# A nanobody against FK506-binding protein 2

Our target was FK506-binding protein 2 from Candida glabrata, a member of the prolyl isomerase family. The site was a pocket of aromatic and aliphatic side chains, rimmed by loops with exposed backbone.

The target sequence: SKSKSDGLKFEITKKIPISKCKLKALPGDMVSVHYTGSLAENGKVFDSSLRRNEPIQFKLGAGQVIAGWEQGITGMCLGEKRTLHIPPELAYGSRGAGGVIPPNAVLDFDVELVDIARN

The starting nanobody: EVQLVESGGGVVQPGRSLRLSCAASGFTFSDHFMHWVRQAPGKGLEWIGNIFTGGGTNYNPSLKSLVTISRDDSTNTLYLQMNSLRAEDTAIYYCAKPKFDTIIYRGVEYLDYWGKGTLVTVSS

Co-folded model of the target and the binder:
């Protein structure tokens, strides 16, 4: 498993064997992702797709999500799970997200790629 | 039931300021992020920004210097302050919210509840 890209670190927590990895997420794909986000500092969960009881859908590479997600989800096999360790410069930086994400926070995301729609 | 009602739109001259309001009901306003979106004539929806439960804001970078979002949790009201208005700011302005909050997404595709909008026309 690979854990670095421009300060991003990740671990593959559910790998998909090469023979079963039929699709990998690429820029331009519409992806569906289940996630739970927490502060690395103290483990406090601040966001989760479980609240919606459905994954979040977005177009990869289109700036619709934080940069750490774009880096960390690109290349995932369909069905793969990762834990992303996202430095603040790839998330909310020194500004944070008032009341939710403190300044300069490192974020941990458990992510699962549950669907890829490619034209 | 979630209800969002925008007001404060109208015709204003270029260079002037305008504050829009969004009255919210049917949910615990103080527990939710709120969003502003606009749609100019003949254009797609443009996300303006949001405000979190703690009052922090996140803005579309192209609009960051032009707008300020605030909230008053005691009156369940969301505000959009717009300054130095230009003709290209003519649009229908909507307040909106998702069914469940997320801080990750920066767009309109996960906004589930919308007001009817208020029209702002910037004209001499």

Numbering ran sequentially along each chain, without an antibody scheme. Every structure and every effect on binding came from computational prediction, and none was measured.

At the start, the binder's CDR3 loop placed Ile104 in the pocket, against target Tyr35, Val65, Trp69 and Phe109. Beside it, binder Ile103 met target Phe46, Tyr92, Val100 and Ile101, while CDR2 lay along the target loop around Ala97. A script chose the replacements, building each mutant on the best binder so far, the incumbent.

## The pocket entrance and its rim

Under P98W, T102N and D112W, all in CDR3, interaction with the target was predicted to be disfavoured. Of the original residues, only Thr102 had steady contacts, hydrogen bonding to target Tyr35 and Asp47. Asparagine may have suited those partners less well, but the mutant could not be placed reliably, so the cause stayed open.

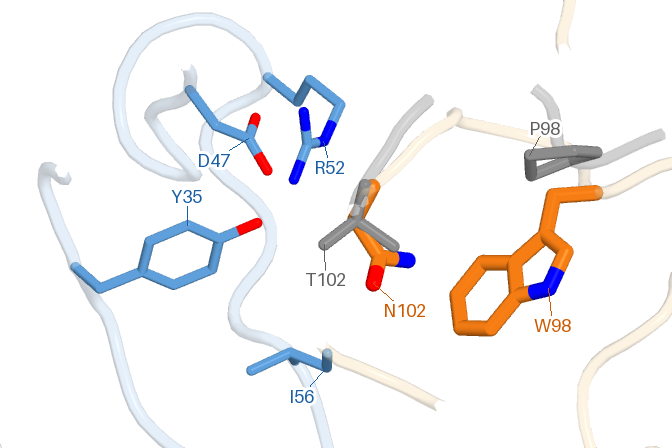
T102N and P98W near target Tyr35, Asp47 and Arg52, with old side chains gray, new ones orange and target residues blue. In every panel, a dashed line is a polar contact in that particular model; the text follows the consensus of the predictions, so the two can differ.

Next came F29I in CDR1, G54D in CDR2 and I103P in CDR3; relative to the incumbent, predicted binding improved. Binder Pro103 traded isoleucine's hydrophobic contacts for packing on target Asp47, keeping its backbone hydrogen bond to target Tyr92. Binder Asp54 and Phe52 settled against target Gly98, and binder Ile104 gained a backbone hydrogen bond with target Ile66. These gains perhaps outweighed the losses, which included binder Thr102's original hydrogen bonds. All three replacements were carried forward.

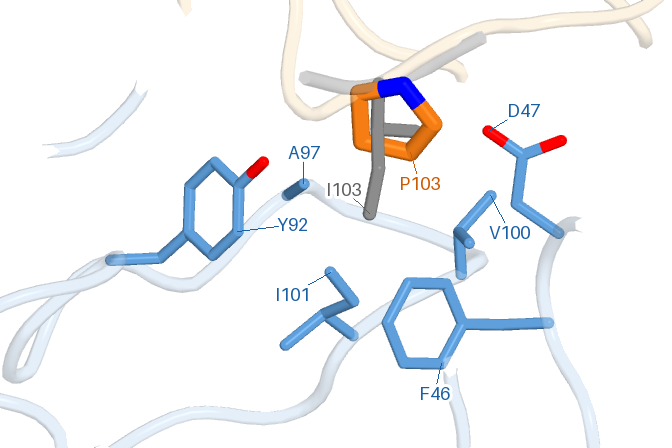
I103P beside target Phe46, Asp47 and Tyr92.

D54G, F100Q, P103I and E109G versus the incumbent: the predicted advantage went to the mutant, which took its place. The restored binder Ile103 packed on target Phe46, Tyr92 and Ile101, natural partners for a branched hydrocarbon. Where binder Phe100 had leaned on target Arg51, glutamine's amide hydrogen bonded to the backbone of target Glu54. Either change could have helped; neither new glycine made steady contact. The incumbent now differed from the start by F29I, F100Q and E109G.

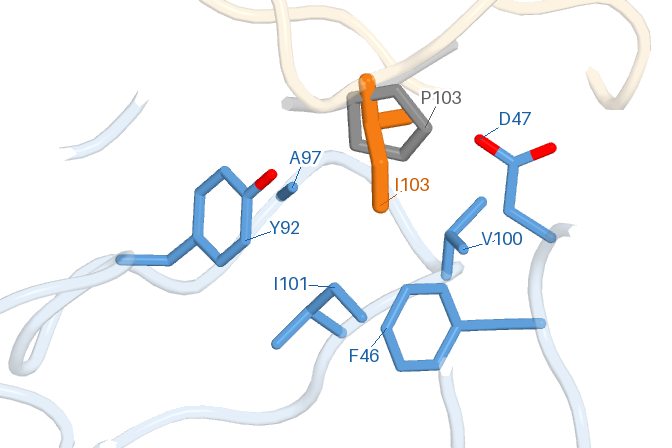
P103I beside target Phe46, Tyr92 and Ile101.

With F52L, Q100N and D101Q applied, computed binding went down sharply, and no dependable complex emerged. Binder Phe52 had covered target Ala97, Gly98 and Val100, while binder Asp101 had bonded through its backbone to target Arg52. Leucine lacks a flat ring, and asparagine has less reach than glutamine, so several contacts may have suffered.

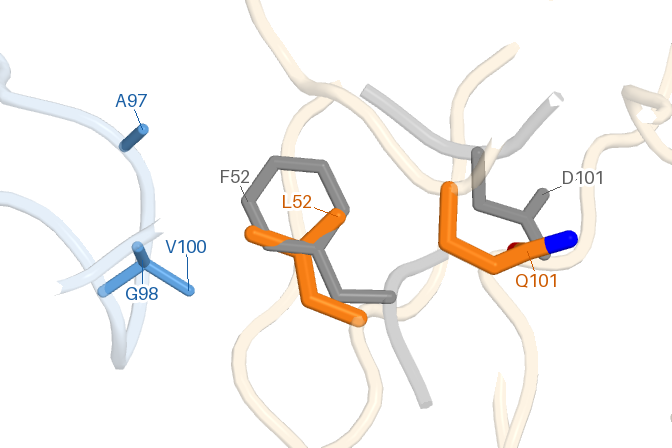
F52L and D101Q, shown with target Ala97, Gly98 and Val100.

## The pocket floor and the CDR2 contact

When N58E, I104L and V108T went into the binder, predicted affinity fell. Binder Leu104 still occupied the pocket, exchanging packing on target Val65 for Ile66, and position 108 made no steady contact either way. Binder Asn58 had touched target Ala97 and hydrogen bonded to the backbone of target Gly98. Glutamate, which cannot donate that bond, lost both contacts, a plausible cost.

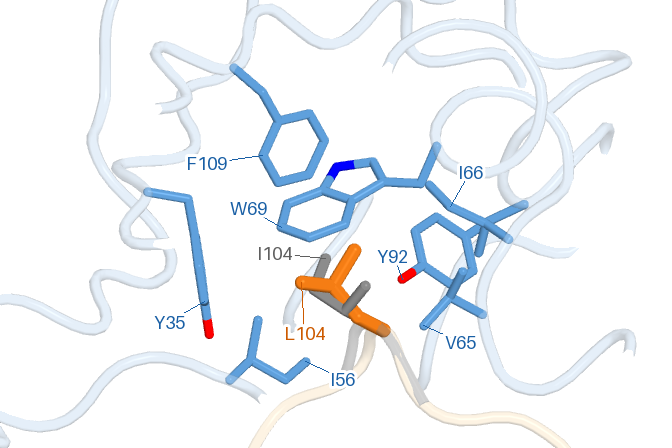
I104L among target Tyr35, Val65, Ile66 and Trp69.

Under N58E, P98K and I104L, the modelled interaction was strongly disfavoured. Leucine sat as before, and salt bridges appeared from binder Glu58 to target Arg95 and from binder Lys99 to target Glu54. Binder position 98 had no steady target contact as either residue, so removing its proline may have mattered through the shape of CDR3.

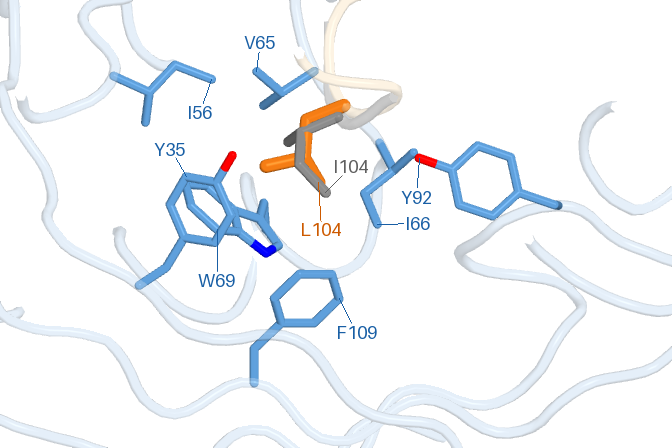
I104L with target Ile56, Ile66 and Phe109.

For G56L, I104H and Y105L, predicted binding deteriorated greatly against the incumbent, leaving no trustworthy pose. Binder Gly56 had grazed target Gly98, and binder Tyr105 had packed on target Ile56 while hydrogen bonding to the backbone of target Gln57. Leucine lacks tyrosine's hydroxyl, and polar histidine may have suited the oily pocket poorly.

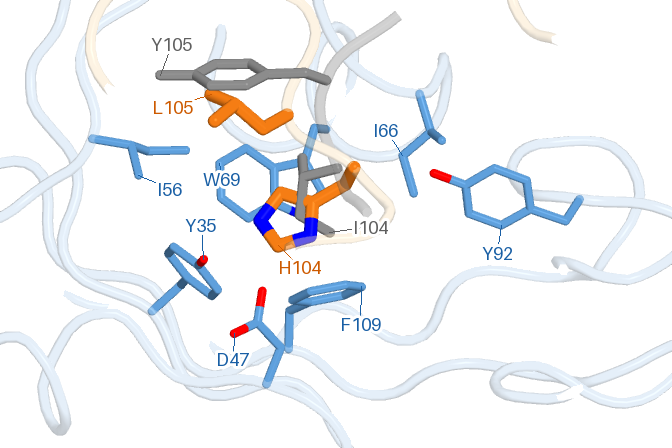
I104H and Y105L near target Tyr35, Ile56 and Trp69.

P98K, I104L, V108T and Y110G versus the incumbent: a large predicted advantage to the incumbent. Binder Leu104 filled the pocket, Gly110 only brushed target Gln64, and the salt bridge from binder Lys99 reappeared. Meanwhile binder Phe52 lost target Ala97 and Val100, and binder Asn58 also left Ala97, suggesting that changes within CDR3 had shifted CDR2.

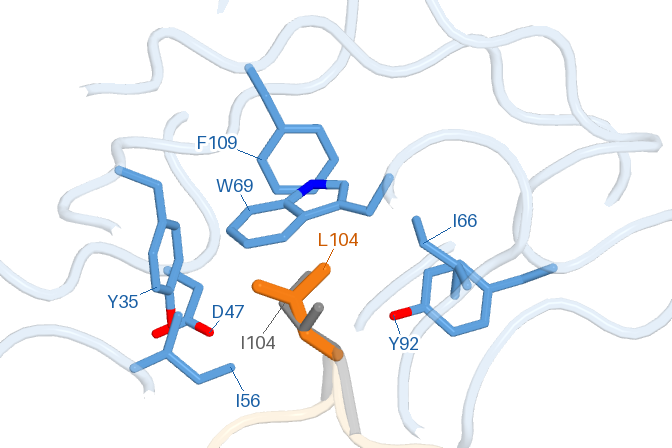
I104L with target Tyr35, Asp47 and Trp69.

Once G56L, I103W and I104M were applied, computed binding went far down. The binder's isoleucines had fitted against target aromatics, including Phe46 and Trp69. Bulky tryptophan and flexible methionine may have spoiled that fit, although there was no reliable structure in which to check.

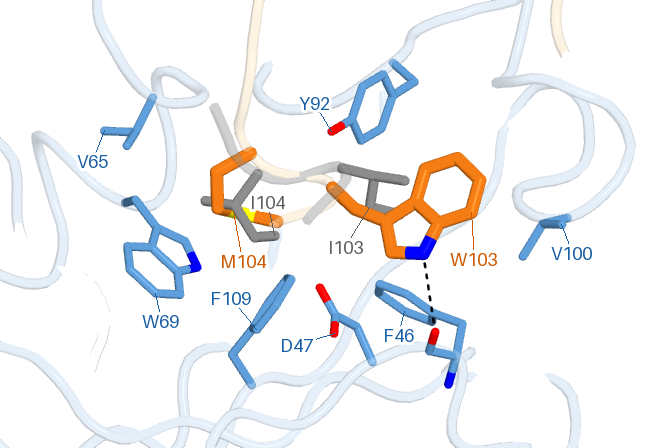
I104M and I103W near target Phe46, Trp69 and Tyr92.

Putting F52D, G56Q and I104V into the binder made predicted affinity fall steeply, with no convincing placement. Aspartate brought charge where binder Phe52 had covered a nonpolar stretch of target loop, and valine shortened the side chain in the pocket. Either could have hurt, as could losing glycine's flexibility.

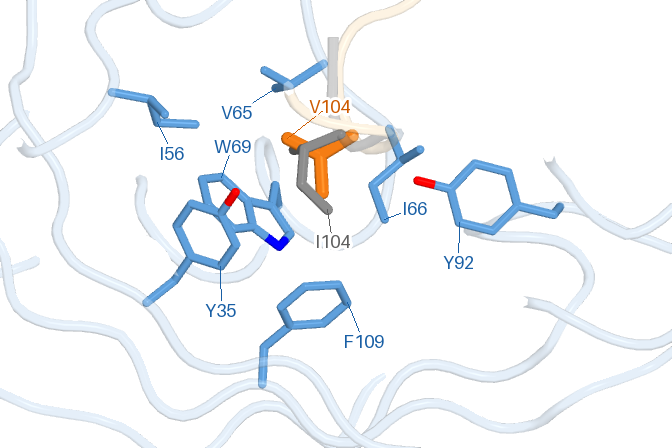
I104V among target Val65, Trp69 and Phe109.

## The pocket and its flanking backbone

Under Q100M, Y105Q and R106M, interaction was predicted to be heavily disfavoured, and the pose was uncertain. Binder Arg106 had paired backbone to backbone with target Gln64 and lain across target Val65 and Ile66. Methionine could in principle do likewise, but at binder position 100 it could not reproduce glutamine's hydrogen bond, one possible reason for the decline.

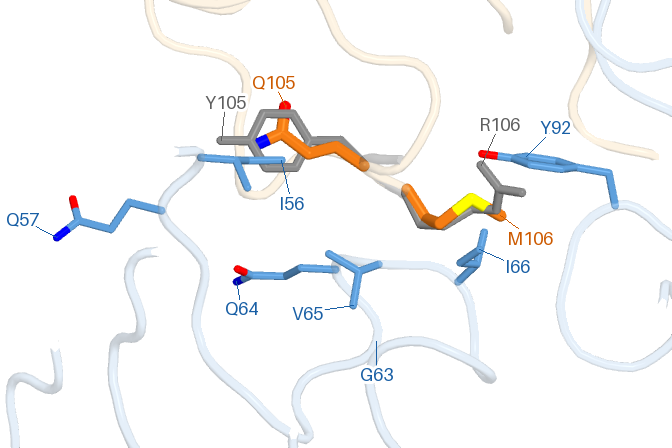
R106M and Y105Q beside target Ile56, Gln57 and Gln64.

With Q100F, I103P and G107S, modelled binding deteriorated markedly. Binder Phe100 packed on target Arg52 and Glu54 without glutamine's hydrogen bond, binder Pro103 lost packing on target Tyr92 and Ile101, and binder Ser107 touched target Gln64. Binder Asn58 and Tyr105 also lost their bonds to target backbone. Phe100 and Pro103 had coexisted in an earlier incumbent, so their value probably depended on context.

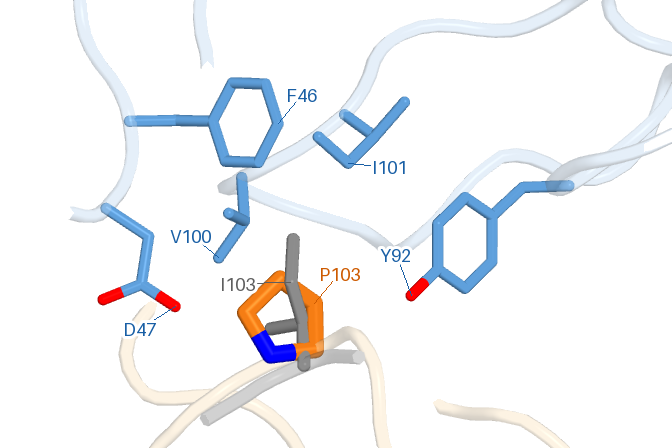
I103P near target Phe46, Asp47 and Ile101.

F33W, N58E, I104L and V108T against the incumbent: the computed advantage stayed with the incumbent. Binder Trp33, in CDR1, found no steady partner. Binder Leu104 added a backbone hydrogen bond to target Tyr92, but Glu58 merely skimmed the target loop, and binder Phe52 lost part of its packing. A loosened CDR2 was again a possible explanation.

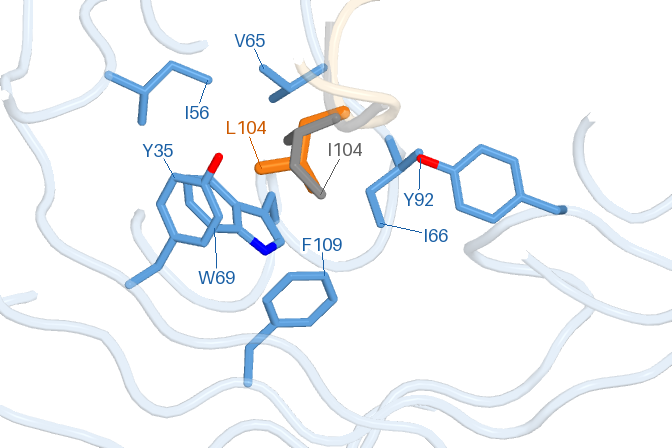
I104L among target Ile66, Trp69 and Tyr92.

With N58H, Q100W, I104W and Y105V applied, expected binding went down a long way, and no pose was credible. Tryptophan may have overfilled the pocket, but binder Asn58, Gln100 and Tyr105 had all hydrogen bonded to target backbone, so no single replacement could be blamed.

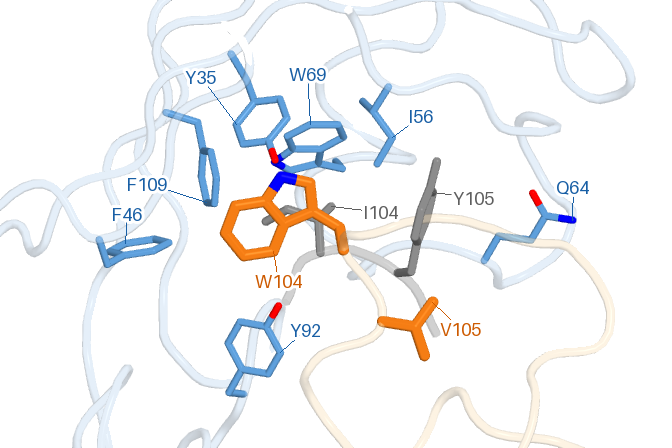
I104W and Y105V near target Tyr35, Ile56 and Trp69.

When Q100I, T102Y and Y105Q were introduced, predicted affinity fell substantially. Binder Tyr102 packed on target Tyr35, Arg52 and Ile56, whereas the incumbent's threonine hydrogen bonded to target Tyr35 and Asp47. Binder Ile100 and Gln105 likewise offered packing without their predecessors' hydrogen bonds. Packing alone seemed a poor substitute along this polar rim.

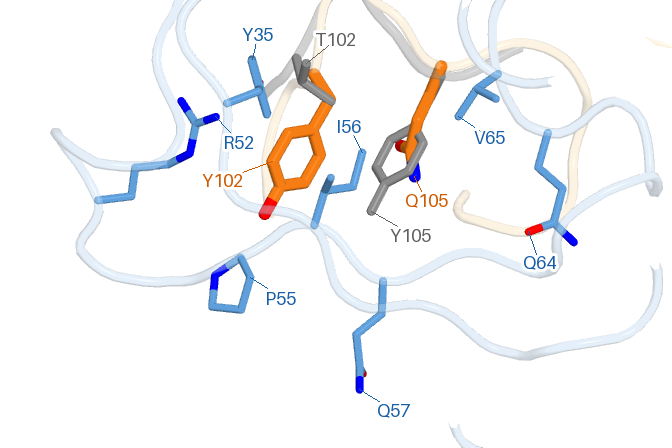
T102Y and Y105Q beside target Tyr35, Arg52 and Ile56.

Under Q100Y, T102S and R106Y, the modelled interaction was disfavoured. Binder Tyr106 kept the backbone pairing with target Gln64 and added packing and a hydrogen bond to target Tyr92. However, binder Ser102 only grazed threonine's former partners, and binder Tyr100 lacked the bond to target Glu54. Those losses may have outweighed the gain.

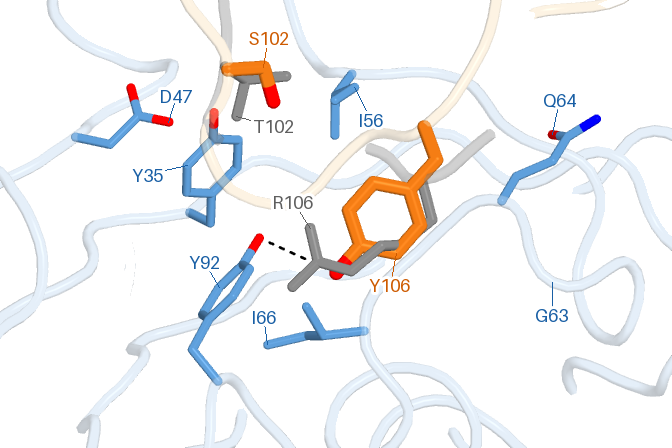
R106Y and T102S with target Tyr35, Asp47, Gln64 and Tyr92.

For I104L, V108T and Y110G, predicted binding improved, and the mutant became the incumbent. Binder Leu104 packed on target Ile66 in place of Val65, binder Thr102 gained packing on target Ile56, and CDR2 held its contacts. Neither Thr108 nor Gly110 engaged the target steadily, though that did not isolate leucine as the cause. These same replacements plus P98K had fared far worse, which singled out P98K as harmful in that background.

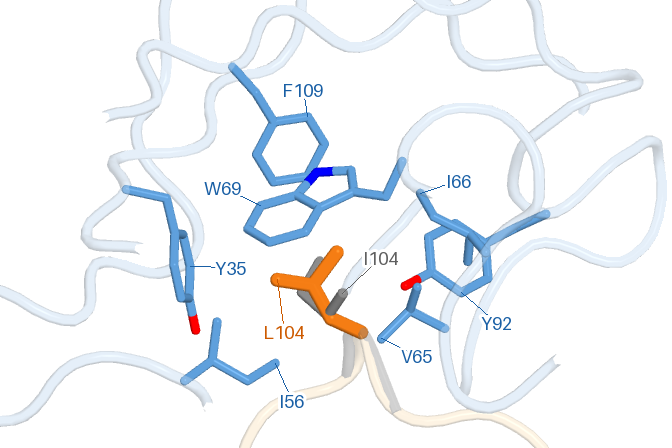
I104L among target Ile56, Val65, Ile66 and Trp69.

Q100D, L104I, Y105I and R106F versus this incumbent: the predicted advantage lay firmly with the incumbent, and the mutant had no reliable pose. Isoleucine had served at binder position 104 before, so suspicion fell on the other replacements. Binder Gln100 had hydrogen bonded to target Arg52 and the backbone of target Glu54 and Pro55, a network that aspartate, shorter and unable to donate, probably could not sustain.

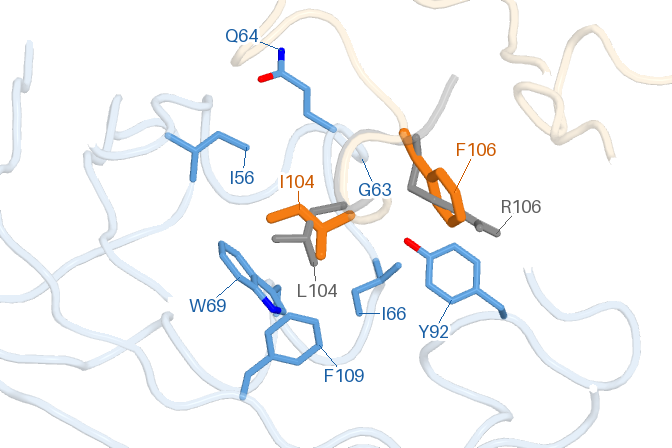
L104I and R106F near target Gln64, Ile66 and Trp69.

## The whole interface

The best design carried F29I, F100Q, I104L, V108T, E109G and Y110G. It was predicted to bind far better than the start, with moderate confidence in the modelled interface.

Its sequence: EVQLVESGGGVVQPGRSLRLSCAASGFTISDHFMHWVRQAPGKGLEWIGNIFTGGGTNYNPSLKSLVTISRDDSTNTLYLQMNSLRAEDTAIYYCAKPKQDTILYRGTGGLDYWGKGTLVTVSS

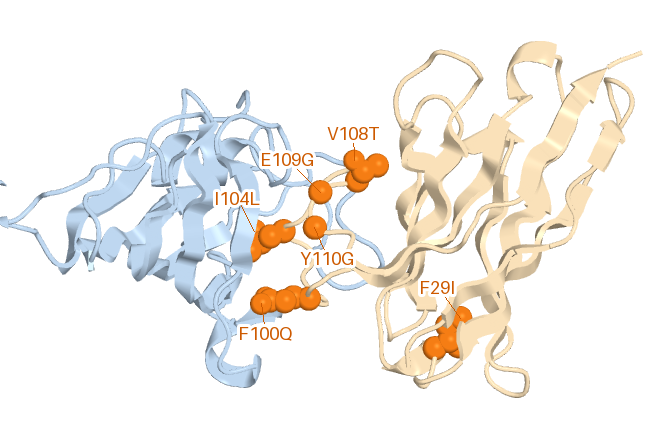
The final complex, with the target pale blue, the binder pale orange and side chains that differ from the start as orange spheres.

So what did this target want? At the centre, the predictions favoured medium-sized aliphatic side chains: binder Ile103 against target Phe46, Tyr92 and Ile101, and leucine or isoleucine at binder position 104 against target Tyr35, Ile56, Trp69 and Phe109. The backbone of binder residues 104 and 106 paired with target Ile66 and Gln64.

Around that core, they favoured hydrogen bond donors: binder Gln100 for the target backbone at Glu54 and Pro55, Thr102 for target Tyr35 and Asp47, and Tyr105 for the target backbone at Gln57. In CDR2, they preferred Phe52's ring and Asn58's amide against the target loop at Ala97 and Gly98.

They argued against lysine in place of binder Pro98, even when new salt bridges came with it. More tentatively, because replacements came in groups, they disfavoured glutamate at binder position 58, bulky or polar residues in the pocket, and giving up the rim's hydrogen bonds for extra packing.